A nanobody against a ParB/Sulfiredoxin domain-containing protein

The target, a ParB/Sulfiredoxin domain-containing protein or one domain of it, has this sequence: MGKTYSVDALLDLTRNTPVVDFDLKRVTWMIDDDYDVKRMRAADISVPIIVTQLPTGEWVTLDGYHRVIKAAWQEKRKTIPAKIVTPQMLKTL

The starting nanobody has this one: EVQLVESGGGLVQPGGSLRLSCAASGSISNILKEAWYRQAPGKGRELVAGIYLGTVLSYADSVKGRFTISRDNAKNTLYLQMNSLRPEDTAVYYCAFLKLNLRSRSLKDYWGQGTLVTVSS

Here is the predicted structure of the unmutated complex.
């Protein structure tokens, strides 16, 4: 039976994960122009996003989509604080 | 959506071999985990082997050196080669994928129906 994991599960998974400065260009490809502007403006870009790299090489945002939009487009940042989910971490799911 | 179909189970004598297949169809993208689980009668489901982010392999201690997980990307098929089978390997074997849905930004697992492996004299 299929199971959907919440943001809380991702936060728990990464609670001890180091924060790194992450290149925003790696994840801006995911942005579509139908985003919630109010959520974007309210986002706190100091809160680390959660990312992983797919086997195909693409980086994906697991949490922090509006933080990415704000940091890249409104604040014109090159980097954002992030936690990277590794293959070893996925063993616990 | 992802559909998973296991095959290759059956009756085999101790010491024998089987190869299980998990054919994947549908939207096969953004897969973070591909794994085989098993469930013996009256017991909980346990992880047998997994591939994580396409790079890290893991095996249960009870199957290390006897079972090999692998993937054929061209056929979208996950395999479990089972050698030196023992009666305690008797179980229904399930494959499972953990998929990231980019639109909903959620993680969801998908399961096959299972294939029965019986190891008996």
């Amino acid at each position: 039976m299929g199971k959907t994991y919440s943001v809380d599960a991702l936060l728990d998974l990464t609670r001890n994960t180091p924060v790194v400065d992450f290149d925003l260009k790696r994840v801006t490809w995911m942005i579509d122009d139908d985003y919630d502007v109010k959520r974007m403006r309210a986002a706190d870009i100091s809160v680390p996003i959660i990312v992983t790299q797919l086997p195909t090489g693409e980086w994906v945002t697991l949490d922090g989509y509006h933080r990415v939009i704000k940091a890249a487009w409104q604040e014109k940042r090159k980097t954002i604080p992030a936690k990277i989910v590794t293959p070893q971490m996925l063993k616990t799911l | 959506e992802v559909q998973l179909v296991e095959s290759g189970g059956g009756l085999v004598q101790p010491g024998g071999s089987l190869r299980l297949s998990c054919a994947a169809s549908g939207s096969i993208s953004n897969i973070l985990k591909e794994a085989w689980y098993r469930q013996a009668p009256g017991k909980g489901r346990e992880l047998v082997a997994g591939i994580y982010l396409g790079t890290v392999l893991s095996y249960a201690d009870s199957v290390k050196g006897r079972f090999t997980i692998s993937r054929d990307n061209a056929k979208n098929t996950l395999y479990l080669q089972m050698n030196s089978l023992r009666p305690e390997d008797t179980a229904v074997y399930y494959c499972a994928f953990l998929k990231l849905n980019l639109r909903s930004r959620s993680l969801k697992d998908y399961w096959g129906q299972g294939t029965l492996v019986t190891v008996s004299s």

Numbering runs sequentially along each chain, not by an antibody scheme. The site spans the target's N-terminal stretch around Tyr5, strands carrying Leu54, Val60 and Leu62, and a C-terminal helix carrying Pro87, Leu90 and Lys91. All structures and binding effects here are computed rather than measured, and may be mistaken.

What happens with aspartate in place of the binder's Asn30 and phenylalanine in place of Leu53? Asn30, in CDR1, touches the target's Leu54, while Leu53, in CDR2, lies against its Thr86, Pro87 and Leu90. The pair is predicted to bind more weakly and is dropped. Those contacts survive, and the ring adds the target's Gln53. A charge beside a leucine or a bulkier ring could be responsible.

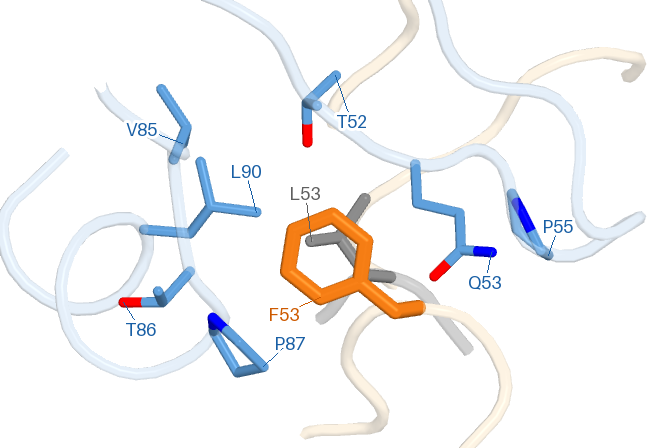
Phenylalanine in place of Leu53 near target Thr86, Pro87 and Leu90, with the old side chain gray, the new one orange and target residues blue. Each close-up shows one of several predicted models, with close polar atoms joined by dashes; only those that persist from model to model count as bonds in the text.

How does arginine fare in place of Tyr52, which rests on the target's Pro87, Leu90 and Lys91? Predicted affinity is far lower, and no reliable bound arrangement emerges. A flexible, positive side chain probably suits this largely nonpolar surface poorly, especially beside a lysine.

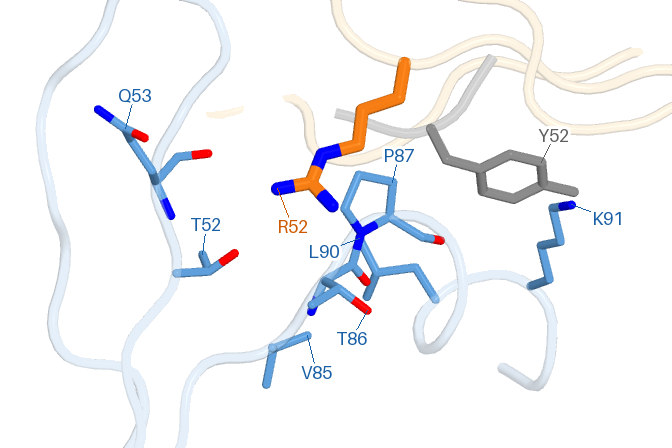
Arginine in place of Tyr52, overlaid on the earlier pose, with target Pro87, Leu90 and Lys91.

And phenylalanine in place of Leu100, a CDR3 residue touching the target's Val60 and Leu62? It is predicted to bind more tightly, making this the best design so far. The ring keeps both partners and adds the target's Met30 and Thr61, presumably covering more of a hydrophobic patch.

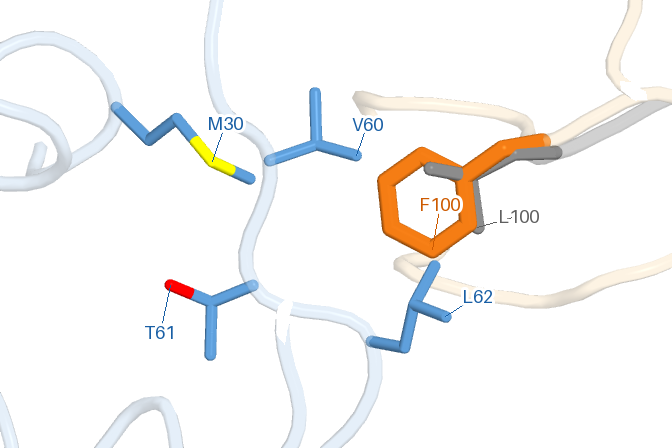
Phenylalanine in place of Leu100, with target Met30, Val60, Thr61 and Leu62.

What about tyrosine in place of Arg105 together with valine in place of Ser106? The arginine leans on the target's Tyr65, and the serine only grazes its Thr4. Predicted affinity is about the same, so neither is kept. The tyrosine reaches the target's Met30 as well as Tyr65, and the valine settles against Thr4, without evident benefit.

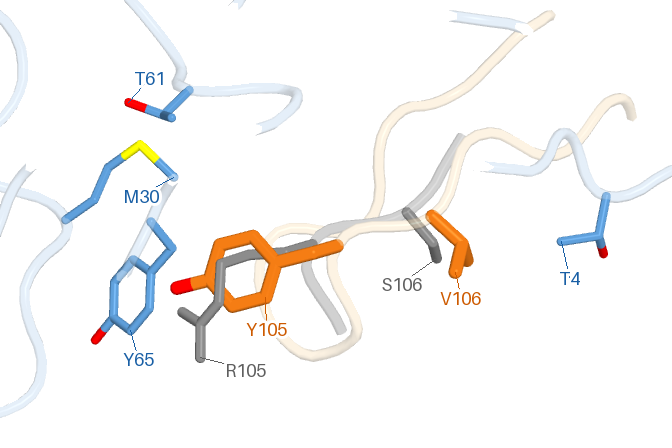
Tyrosine in place of Arg105 and valine in place of Ser106, with target Thr4, Met30 and Tyr65.

What does phenylalanine alone do in place of Arg105, that neighbor of the target's Tyr65? It comes out level in the prediction, and arginine stays. This ring also touches the target's Met30 and Tyr65, suggesting that a positive charge is dispensable here.

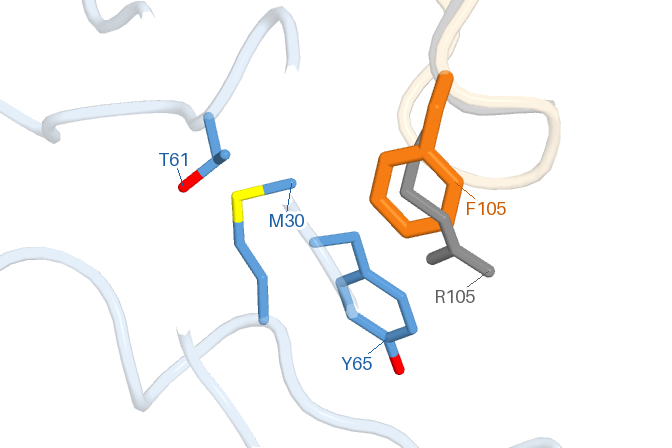
Phenylalanine in place of Arg105, with target Met30, Thr61 and Tyr65.

How would glutamine do in place of Leu107, which lies against the target's Tyr5 and shares a backbone hydrogen bond with it? The replacement is expected to reduce affinity. Both interactions persist, and glutamine even hydrogen-bonds to the backbone of the target's Leu62. That bond may not repay the cost of moving a polar amide from water into greasy surroundings.

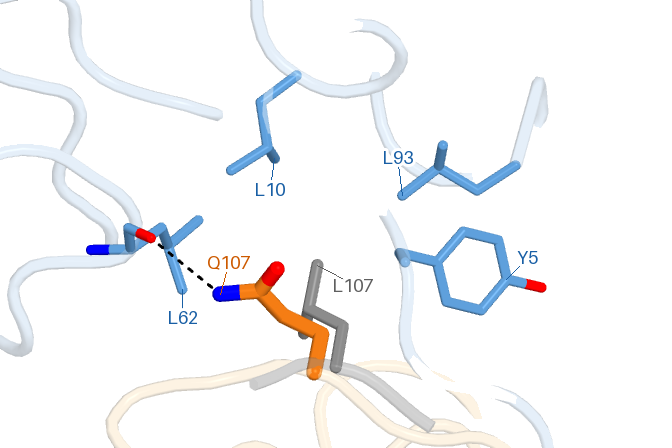
Glutamine in place of Leu107, with target Tyr5, Leu10 and Leu62.

What follows from tyrosine in place of Ile31 and isoleucine in place of Phe100? Ile31 only brushes the target's Pro55, whereas Phe100 covers its Met30, Val60, Thr61 and Leu62. This step comes out behind in the prediction. The tyrosine remains marginal, and the isoleucine loses Met30 and Thr61. Losing the ring is the likelier cause, though the two replacements are not separated.

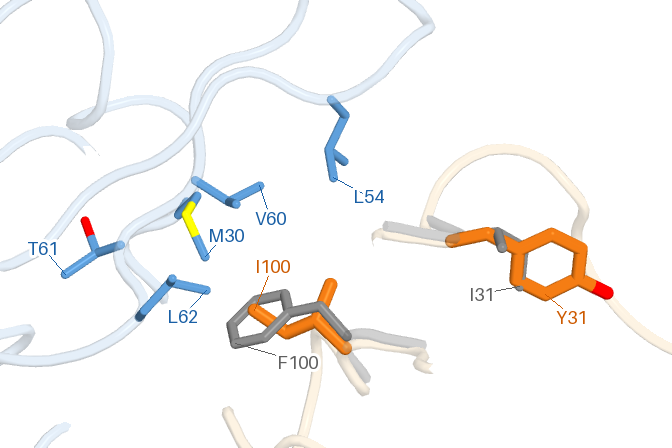
Tyrosine in place of Ile31 and isoleucine in place of Phe100, with target Met30, Leu54, Val60 and Leu62.

What of histidine in place of Leu107, against the target's Tyr5? It is predicted to bind much more weakly. The backbone bond holds, and the ring touches the target's Tyr5 and Leu10. As with glutamine, a polar group seems ill suited to this hydrophobic spot, and a rigid ring may also fit awkwardly.

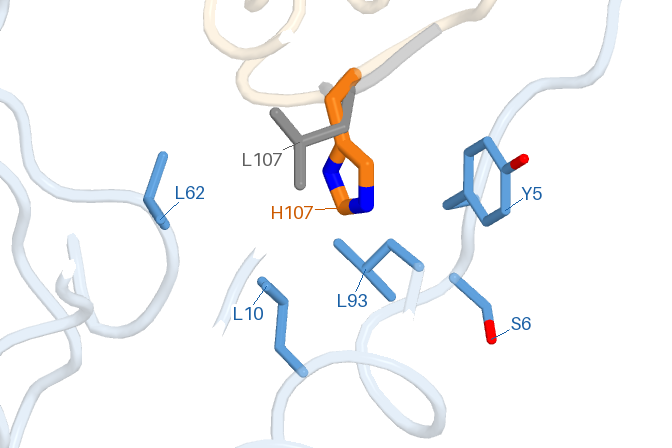
Histidine in place of Leu107, with target Tyr5, Leu10 and Leu62.

Where does glutamine in place of Asp109 lead? The aspartate touches and hydrogen-bonds to the target's Tyr5, and pairs backbone to backbone with its Lys3. Predicted affinity hardly moves, and aspartate stays. The Tyr5 interactions vanish while the pairing remains, so the main chain may matter most here.

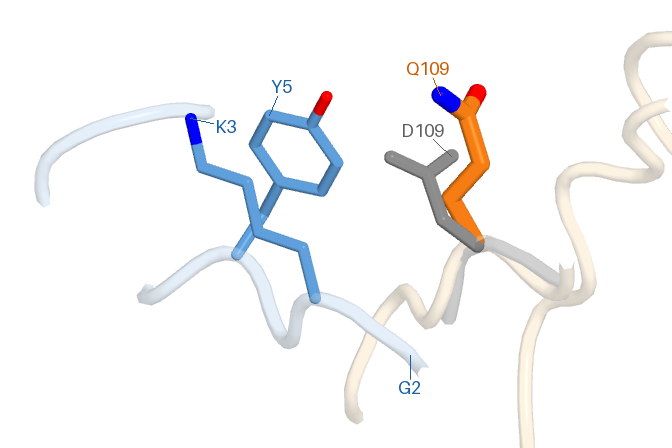
Glutamine in place of Asp109, with target Gly2, Lys3 and Tyr5.

What happens with alanine in place of Leu32 and valine in place of Leu98? The first leucine meets the target's Thr52, the second its Tyr5 and Leu93. The pair is predicted to impair binding severely, and the complex cannot be modelled with confidence. Shortening both side chains may leave a hollow in the interface, though their separate shares are unknown.

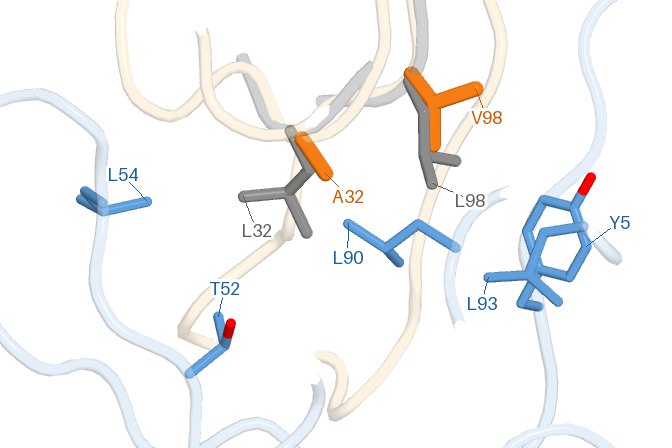
Alanine in place of Leu32 and valine in place of Leu98, overlaid on the earlier pose, with target Tyr5, Thr52 and Leu93.

And alanine in place of Asn30, beside the target's Leu54? This is expected to enhance affinity and becomes the best design so far, with Phe100 carried along. Alanine touches the same leucine, so no new contact explains the gain. A methyl group plausibly suits that nonpolar neighbor better than an amide or the earlier acid.

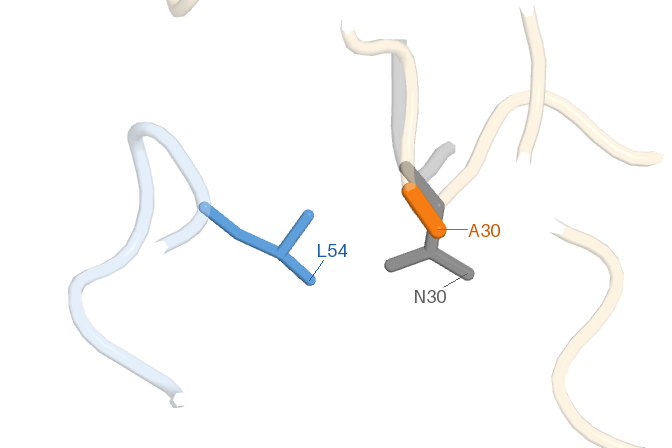
Alanine in place of Asn30, with target Leu54.

How does the binder fare with serine in place of Tyr52 and glycine in place of Leu102? The tyrosine spans the target's Pro87, Leu90 and Lys91, and the leucine touches its Trp29. Predicted affinity is much lower. Serine holds only Pro87, glycine has no lasting partner, and the binder's Ala30 and Leu32 lose their contacts. Lost packing at either position could be the cause.

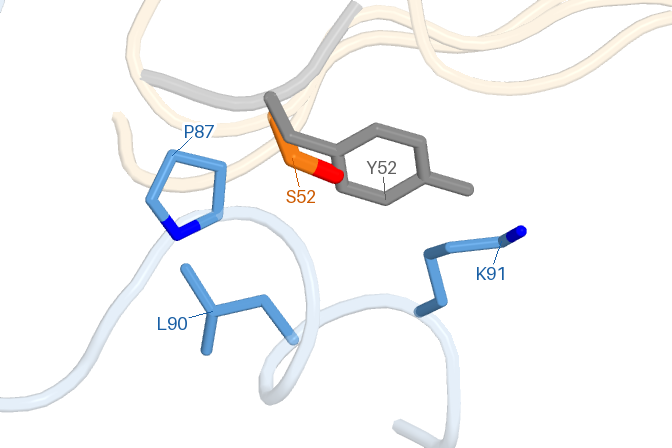
Serine in place of Tyr52, with target Pro87, Leu90 and Lys91.

What about glutamate in place of Arg105, next to the target's Tyr65? It comes out behind in the prediction, although the Tyr65 contact remains. Since neutral rings are tolerated here, the negative charge is the suspect, perhaps because the target's Asp32 is nearby.

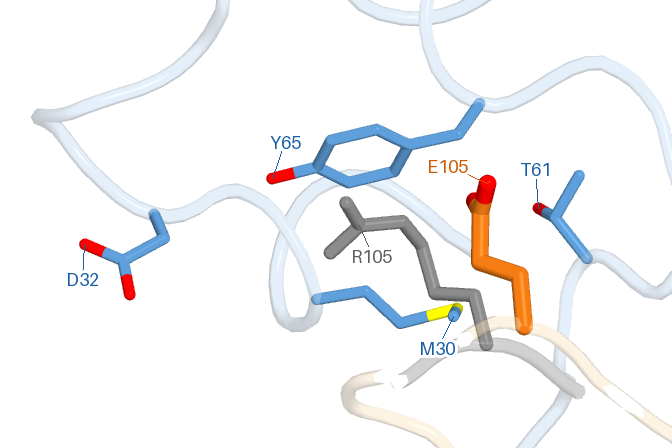
Glutamate in place of Arg105, with target Met30, Asp32 and Tyr65.

What comes of isoleucine in place of Leu53 and serine in place of Val56? Both originals touch the target's Pro87, and the leucine also meets its Thr86 and Leu90. The result is predicted to bind far more weakly. Isoleucine trades Thr86 for the target's Pro55, while serine keeps Pro87 and hydrogen-bonds to Lys91. Altered branching or lost hydrophobic surface may outweigh that bond.

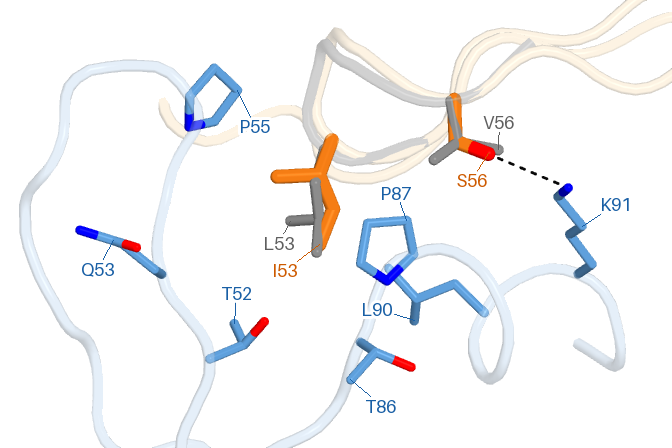
Isoleucine in place of Leu53 and serine in place of Val56, with target Pro55, Thr86, Pro87 and Lys91.

How about serine in place of Asp109, which hydrogen-bonds to the target's Tyr5 and Lys3 backbone? Predicted affinity is essentially unchanged, and the replacement is not kept. Serine preserves the Lys3 bonds and gives up Tyr5, again suggesting that backbone pairing matters more than the acid.

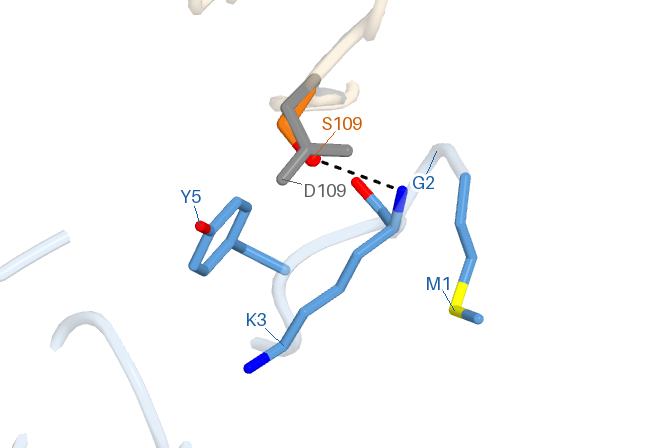
Serine in place of Asp109, with target Lys3 and Tyr5.

What do leucine in place of Val56 and arginine in place of Lys108 bring? The valine touches the target's Pro87, and the lysine lies along its Lys3 and Thr4. Together they are predicted to improve binding, and both enter the best design so far. Leucine extends to the target's Gln88 and Lys91, while arginine keeps the lysine's partners. Wider coverage of the helix is a plausible reason, but neither replacement is tested alone.

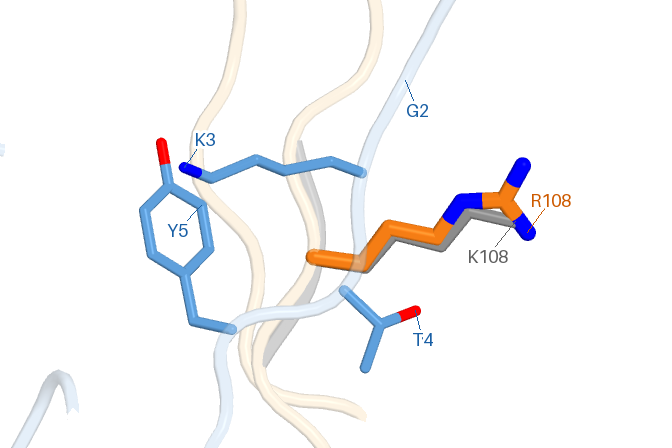
Arginine in place of Lys108, with target Lys3, Thr4 and Tyr5.

And tryptophan in place of Leu102, which now sits against the target's Trp29, Met30 and Val60? Predicted affinity is lower. The indole keeps those partners and adds the target's Leu54, and the binder's Arg105 forms a salt bridge with the target's Asp32. These contacts do not explain the decline, though the large ring may fit with strain.

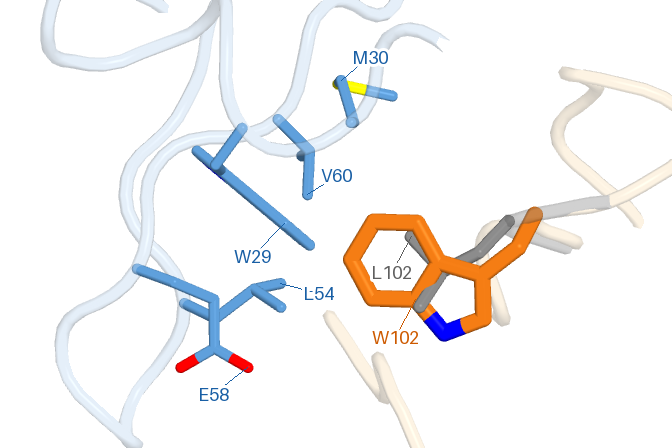
Tryptophan in place of Leu102, with target Trp29, Met30, Leu54 and Val60.

What happens with threonine in place of Tyr52 and isoleucine in place of Leu107? The tyrosine covers the target's Pro87, Leu90 and Lys91, and the leucine adjoins its Tyr5. This step is expected to reduce affinity. Threonine retains the same partners, and isoleucine adds the target's Leu10 and Leu62. The smaller threonine may bury less surface, but the contacts leave the cause unsettled.

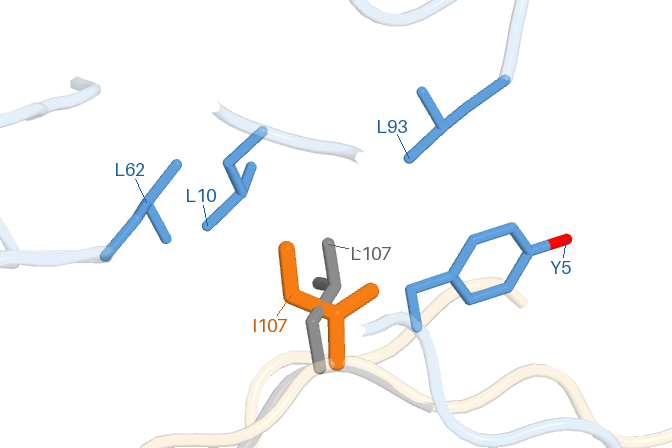
Isoleucine in place of Leu107, with target Tyr5, Leu10 and Leu62.

How does arginine do in place of Lys33, which hydrogen-bonds to the backbone of the target's Leu93? The prediction is about even, and lysine stays. Arginine makes the same bond, so either positive donor appears to serve.

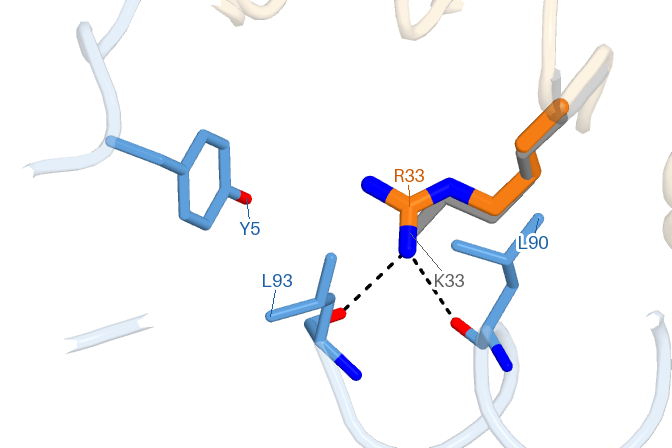
Arginine in place of Lys33, with target Tyr5, Leu90 and Leu93.

The best design overall carries Ala30, Leu56, Phe100 and Arg108. It comes out far ahead of the start in the prediction, with a confidently modelled interface, and its sequence is: EVQLVESGGGLVQPGGSLRLSCAASGSISAILKEAWYRQAPGKGRELVAGIYLGTLLSYADSVKGRFTISRDNAKNTLYLQMNSLRPEDTAVYYCAFLKFNLRSRSLRDYWGQGTLVTVSS

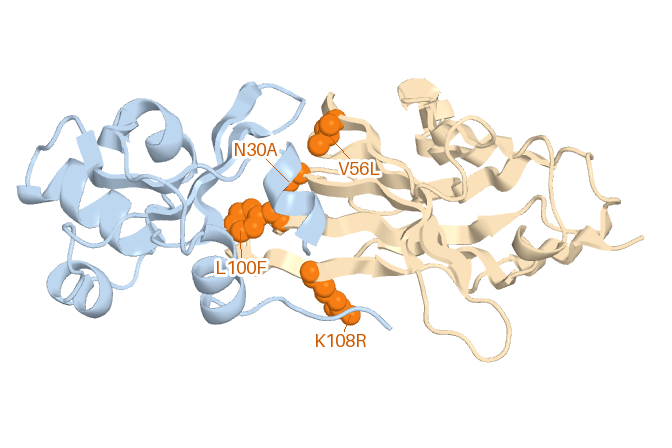
The final complex, with the target pale blue, the binder pale orange and side chains that differ from the start as orange spheres.

What, then, does this target want? The predictions favor well-fitted hydrophobic side chains. On the target's C-terminal helix, they favor the binder's Tyr52, Leu53 and Leu56, the last adopted together with Arg108. Around the target's Val60 and Leu62 they favor phenylalanine at binder position 100, with leucine rather than tryptophan at 102. Small, nonpolar Ala30 suits the target's Leu54, and the binder's Leu32 and Leu98 are best left full-sized.

Along the target's N-terminal stretch, the predictions favor backbone pairing through binder positions 107 and 109, with leucine at 107 and latitude at 109. Position 33 accepts lysine or arginine, and 105 accepts arginine or an aromatic ring. They disfavor polar side chains at 107, glutamate at 105, and arginine at 52, and every design with a smaller residue at 52 also falls behind. Extra contacts alone do not guarantee higher predicted affinity.